# Mutations in a nanobody against a Cytophagales TPR protein

The target is a TPR repeat-containing protein from Cytophagales.

Target sequence: MKRIWSTHWLVLGILLVFSACSSDSQSEKGDVLFKRGDYEAAIVAYSSFLETKPKNVKALYNRGRAYEELGSFEQAEKDFLDALNLDKRNTQVMLSLSNLYQKQKNHTNALLYADYAVETPGAPAMAYFMKGRALHQLGNTDEAYKDYSTAIKMDKDFAEAFFYRGMLKLATDKKKAGCDDLALAAKLNFPEATTAIEKFCK

Starting nanobody (VHH), numbered sequentially rather than by an antibody scheme: QVQLQESGGGLVQPGGSLRLSCAASGFPLEQAFFSWVRQAPGEGREWVSSITSIRRRKYYADSVKGRFTIARDNVKNTLYLLMDSLKSDDTAVYYCARNVFIFGFLSWGQGTQVTVSS

Here is the predicted structure of the unmutated complex.
Amino acid sequence: MKRIWSTHWLVLGILLVFSACSSDSQSEKGDVLFKRGDYEAAIVAYSSFLETKPKNVKALYNRGRAYEELGSFEQAEKDFLDALNLDKRNTQVMLSLSNLYQKQKNHTNALLYADYAVETPGAPAMAYFMKGRALHQLGNTDEAYKDYSTAIKMDKDFAEAFFYRGMLKLATDKKKAGCDDLALAAKLNFPEATTAIEKFCK
Amino acid sequence: QVQLQESGGGLVQPGGSLRLSCAASGFPLEQAFFSWVRQAPGEGREWVSSITSIRRRKYYADSVKGRFTIARDNVKNTLYLLMDSLKSDDTAVYYCARNVFIFGFLSWGQGTQVTVSS
């Protein structure tokens, strides 16, 4: 920290050149810090970038992710909503909003954003899984079953979808079929499935 | 500011029917996502039904499927819950809730009491 000021004039000249050629340099700094788990520092770097590029969807999303990792859910929500308002078809942002609400046990909002993601062209298996999770927690077992099954059809190695479909089957009096799904989730290295098998599948 | 006002609750016999209304004001809401949620005495909140803004898809809790119908009247800007074949387990305060896609806003009405008793 000791010699930053001695290079101040060189940094200004370099910044002007880099501002013309490397608009993402501060965002990349945020990304490195985020990957190290330095979420507070990542937020500072993203915020510095957003002062000059306030409508950058990627930086808003990534800062929201850093806030979420710190449990700063209100700030994460604001950043995700700002990102979504700038890119209304961004399924990654929709799914992050759905997950953020799931963490807060706000299953109606979790359903809202997962349903939007499913209706967006190119919806990934994760969109169907998260819709199924929201409906399952809300108490709609038929639609949850369909959504989990769609996610599994799209991604045959979706361990978590097998786990929750298995748990759904157990809760709806389908013990053998549920235990078969839990076995597949365990084979796919989902550790909660091993515990559930011990409790519910002899 | 969006305001939600529930009405149409009351006392009804088992097997009876009620229509709950949720009047919405604040702006045109045909693209809003709506939910009905209920809370029985001493219980947590239980989701009942939702209607989406896109394609107007309708979702129901297993506990009410086949008995309840969610509907929206865009002319009156009003959400309905048509409740048939009411049981004592349906006794609760019923709330409507609203979310708008780009605002993430969730607002609640004051609730309307439904009592199913002989």

All structures and outcomes below are computational predictions, and none has been tested experimentally.

(1) Phe33Met, in CDR1 of the starting nanobody, is predicted to strengthen binding greatly. Phe33 rests against target Leu111 and Leu112, and methionine keeps both contacts while also reaching Thr108. In the binder's CDR3, Asn99 settles against target Asn109, and the Gly104 backbone gains a hydrogen bond to target Tyr113. A flexible hydrophobic chain may fit this helical surface better than a rigid ring. The mutant becomes the template, the design on which further mutations are made.

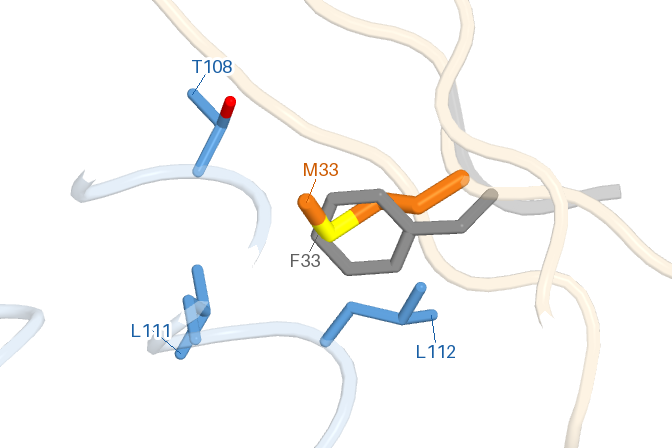
Phe33Met, with the old side chain in gray, the new one in orange and target Thr108, Leu111 and Leu112 in blue. Throughout, dashed lines are the polar contacts of just the one model drawn; the description keeps to bonds found in a majority of the models.

(2) Phe103Ile, in CDR3, leaves predicted binding about the same. Phenylalanine only grazes target Leu81 and Tyr113, and isoleucine retains a marginal contact with Leu81. The ring appears to contribute little here, and the template keeps Phe103.

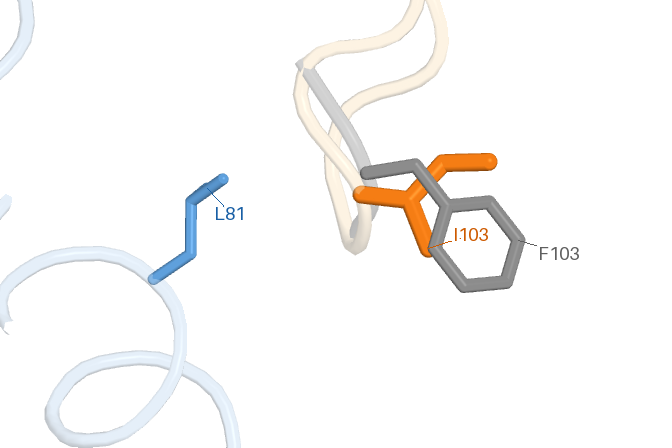
Phe103Ile beside target Leu81.

(3) The CDR3 mutant Phe101Ser ranks far worse than the template. Phe101 lies against target Leu84, Tyr113 and Tyr116, with a backbone hydrogen bond to Tyr113. With serine the nanobody shifts: the backbone at this position bonds to target Asn106 and Asn109, and binder Ile102 moves onto target Phe73 and Glu77. Other contacts are lost, including that of binder Met33 with target Leu111. A small polar side chain probably cannot cover the hydrophobic patch that holds the loop in place.

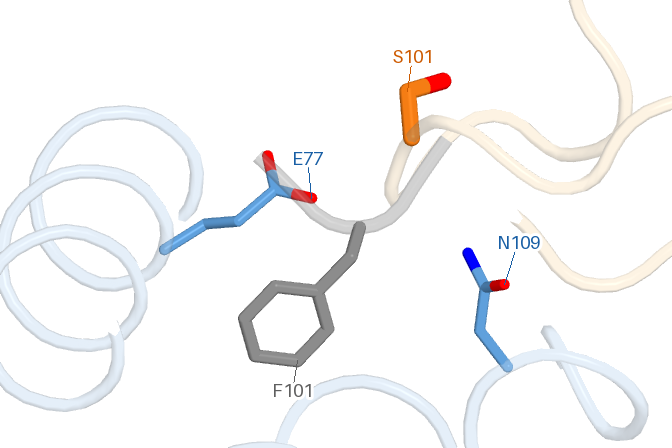
Phe101Ser with target Glu77 and Asn109, the old binder superimposed on the new pose.

(4) Phe101Arg, at the same position, is expected to be a much weaker binder. Arginine gives up the contacts with target Leu84, Tyr113 and Tyr116 and only brushes Glu74 and Glu77. Binder Phe103 now meets target Glu74, while Gly104 loses its hydrogen bond to target Tyr113. Size alone seems insufficient, presumably because a charged group suits the hydrophobic patch poorly.

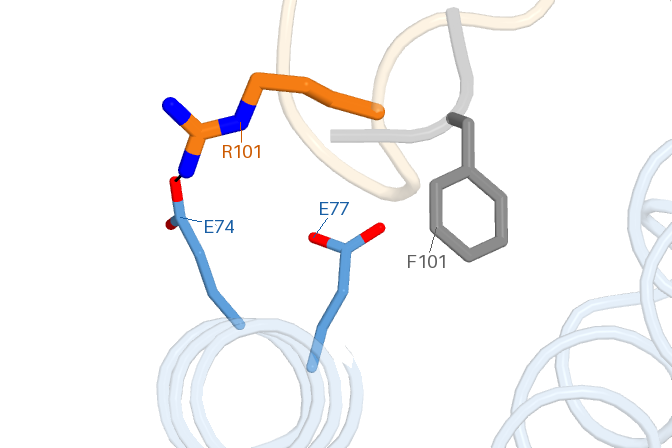
Phe101Arg with target Glu74 and Glu77, the old binder superimposed on the new pose.

(5) With Ile102Asn in CDR3, predicted binding is weaker. The template's isoleucine has only a light contact with target Leu81, whereas the asparagine forms a backbone hydrogen bond to target Asn85. These contacts do not account for the decline, although the loop may favor a nonpolar residue here.

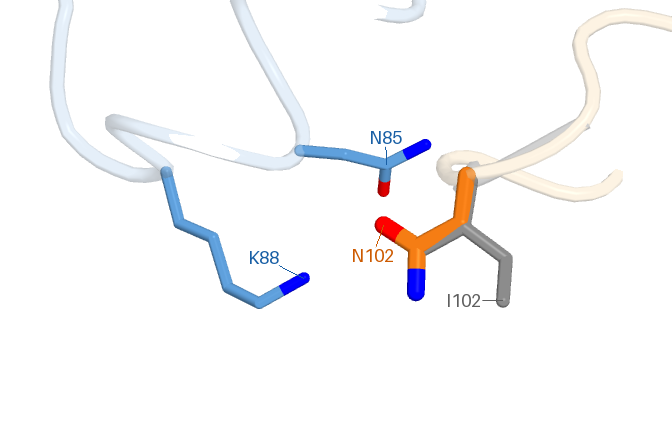
Ile102Asn near target Asn85 and Lys88.

(6) Ile54Arg, in CDR2, ranks about level with the template. Isoleucine skims target Tyr116, and the longer arginine lies more fully against it. The closer contact brings no evident benefit, and the mutation is not kept.

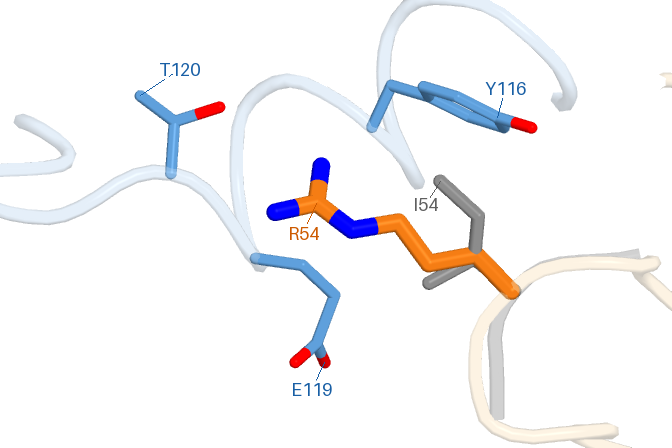
Ile54Arg with target Tyr116, Glu119 and Thr120.

(7) Asn99Leu, in CDR3, is predicted to destabilize the complex. Asn99 sits against target Thr108 and Asn109 and hydrogen bonds to the latter. Leucine contacts target Asn109 and Leu112, but its side chain cannot form that bond. The backbone of binder Gly104 also loses its bonds to target Asn109 and Tyr113, which suggests that the asparagine amide helps organize a polar network around the loop.

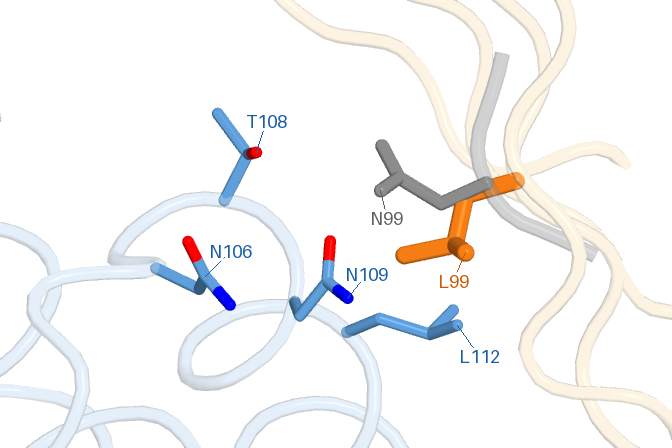
Asn99Leu with target Asn106, Thr108, Asn109 and Leu112.

(8) Phe101Tyr, which adds a hydroxyl to the CDR3 ring, ranks worse. Tyrosine preserves the contacts with target Leu84, Tyr113 and Tyr116 and the backbone hydrogen bond, though binder Asn99 no longer fits closely against target Asn109. Such similar contacts explain little. One possibility is that the hydroxyl is costly to place in largely nonpolar surroundings.

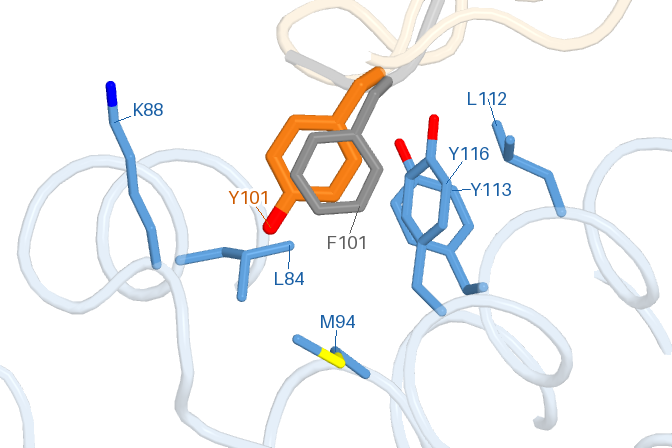
Phe101Tyr among target Leu84, Lys88, Met94, Leu112, Tyr113 and Tyr116.

(9) Predicted binding is essentially unchanged by Ile54Leu in CDR2. Leucine makes fuller contact with target Tyr116 than isoleucine does, while binder Gly104 loses its hydrogen bond to target Tyr113. Together with the arginine mutant, this points to a tolerant position, and it suggests that losing this Gly104 bond need not be costly. Ile54 stays.

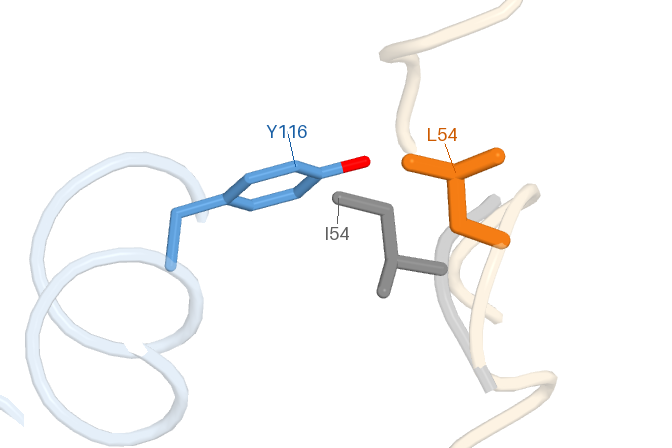
Ile54Leu beside target Tyr116.

(10) Tyr59His, in CDR2, is predicted to weaken binding severely. Tyr59 nestles among target Leu111, Lys131, Leu135 and Glu143 and hydrogen bonds to Asp115 and Lys131. The mutant cannot be placed reliably on the target, so its contacts are unknown. Histidine is shorter and more polar, and it probably cannot reproduce both the nonpolar surface of the tyrosine ring and the reach of its hydroxyl.

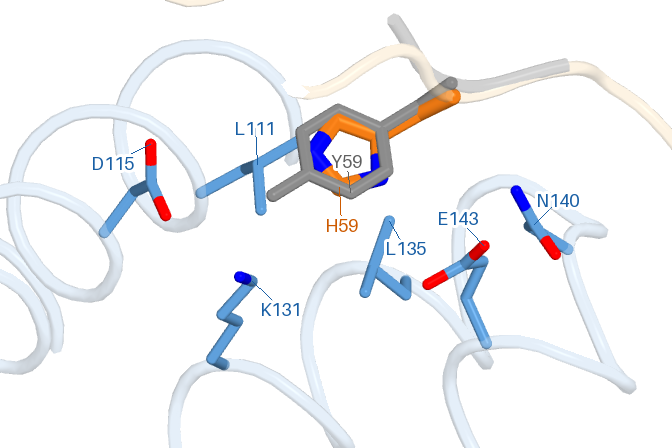
Tyr59His with target Leu111, Asp115, Lys131, Leu135, Asn140 and Glu143.

(11) The CDR2 mutant Arg55Tyr ranks about the same as the template. Arg55 forms a salt bridge with target Glu119. Tyrosine instead leans on target Tyr116 and Glu119, and binder Thr52 also gains contact with Tyr116. The added contacts may offset the lost charge pair, or that pair may matter little. The template is unchanged.

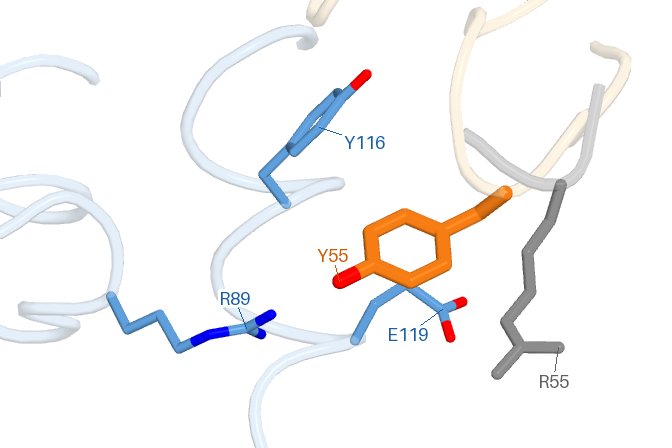
Arg55Tyr with target Arg89, Tyr116 and Glu119.

(12) Arg55His has no appreciable effect on predicted binding. Histidine stays against target Glu119 without the salt bridge, and no new contacts compensate. This favors the view that the charge at binder position 55 is dispensable, although the template retains arginine.

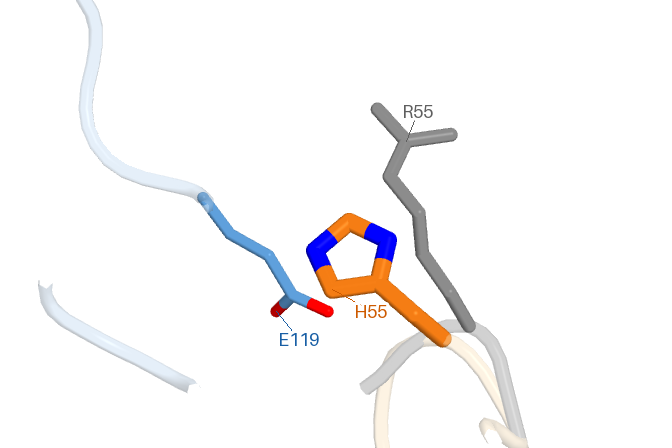
Arg55His beside target Glu119.

(13) Arg57Leu, in CDR2, is predicted to destabilize the complex greatly. Arg57 forms salt bridges with target Asp115 and Glu119, despite lying near the positive charge of target Lys131. The leucine mutant yields no dependable binding geometry. An uncharged side chain cannot pair with these acidic residues, and the contrast with position 55 suggests that a positive charge within reach of Asp115 is particularly useful.

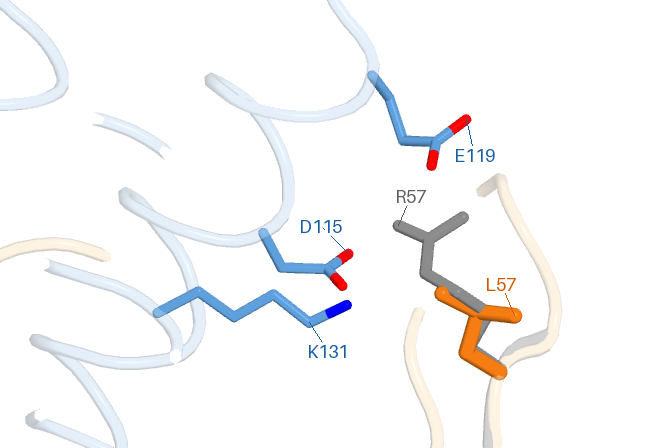
Arg57Leu with target Asp115, Glu119 and Lys131, the mutant superimposed on the template's pose.

(14) The CDR2 mutant Thr52Arg is expected to be a stronger binder. Threonine scarcely reaches target Asp115, whereas arginine extends along Asp115 and Tyr116 and forms salt bridges with Asp115 and Glu119. The gain plausibly comes from a long, positively charged side chain that can span acidic residues one helical turn apart. This mutant becomes the template, carrying both Met33 and Arg52.

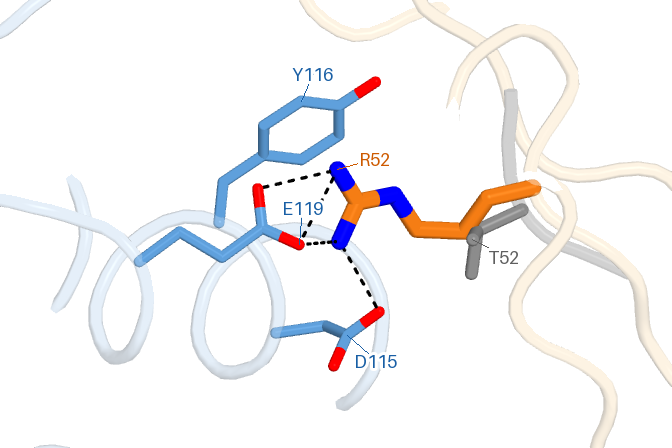
Thr52Arg with target Asp115, Tyr116 and Glu119.

(15) Phe101Met, in CDR3, ranks worse than the new template. Methionine keeps the contacts with target Leu84, Tyr113 and Tyr116 and the backbone bond to Tyr113, but it misses target Met94, which Phe101 reaches in this template. The backbone of binder Ala32 gains a hydrogen bond to target Tyr116, while that of Gly104 loses its bond to Tyr113. A flexible hydrophobic chain seems to be only a partial substitute for the phenyl ring, and Phe101 is retained.

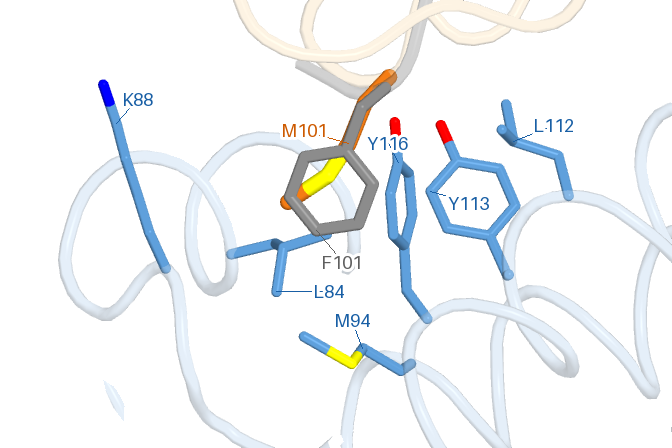
Phe101Met among target Leu84, Lys88, Met94, Leu112, Tyr113 and Tyr116.

The best design combines Phe33Met and Thr52Arg. It ranks far better than the starting nanobody, and its interface is predicted with confidence.

Final sequence: QVQLQESGGGLVQPGGSLRLSCAASGFPLEQAMFSWVRQAPGEGREWVSSIRSIRRRKYYADSVKGRFTIARDNVKNTLYLLMDSLKSDDTAVYYCARNVFIFGFLSWGQGTQVTVSS

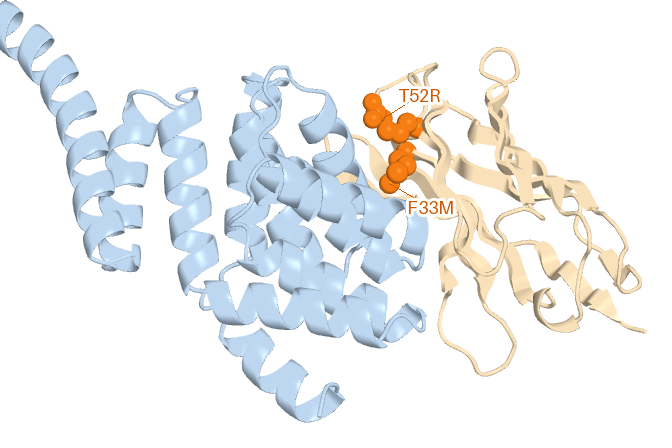
The final complex, with the target in pale blue, the binder in pale orange and the Met33 and Arg52 side chains as orange spheres.

The predictions favor a binder that matches neighboring hydrophobic and acidic patches on the target's helices. On the hydrophobic side, methionine is preferred to phenylalanine at binder position 33, against target Leu111 and Leu112. Binder position 101 favors phenylalanine, against target Leu84, Met94, Tyr113 and Tyr116. Tyrosine and methionine rank worse there, and serine and arginine far worse.

Near target Asp115 and Glu119, the predictions favor arginine at binder positions 52 and 57. In the final model Arg52 holds the salt bridges and Arg57 no longer does, so the evidence for Arg57 comes from a template with Thr52. Hydrogen bonding side chains are preferred at binder Tyr59, which meets target Asp115 and Lys131, and at binder Asn99, which meets target Asn109. The framework residues Trp47, Tyr60, Asp62 and Lys65 contact the target from Leu138 to Asp142, but their preferences are untested.

The predictions also argue against histidine at binder position 59, leucine at 57 or 99, and asparagine at 102. Positions 54, 55 and 103 tolerate the substitutions tried, with no predicted gain in binding.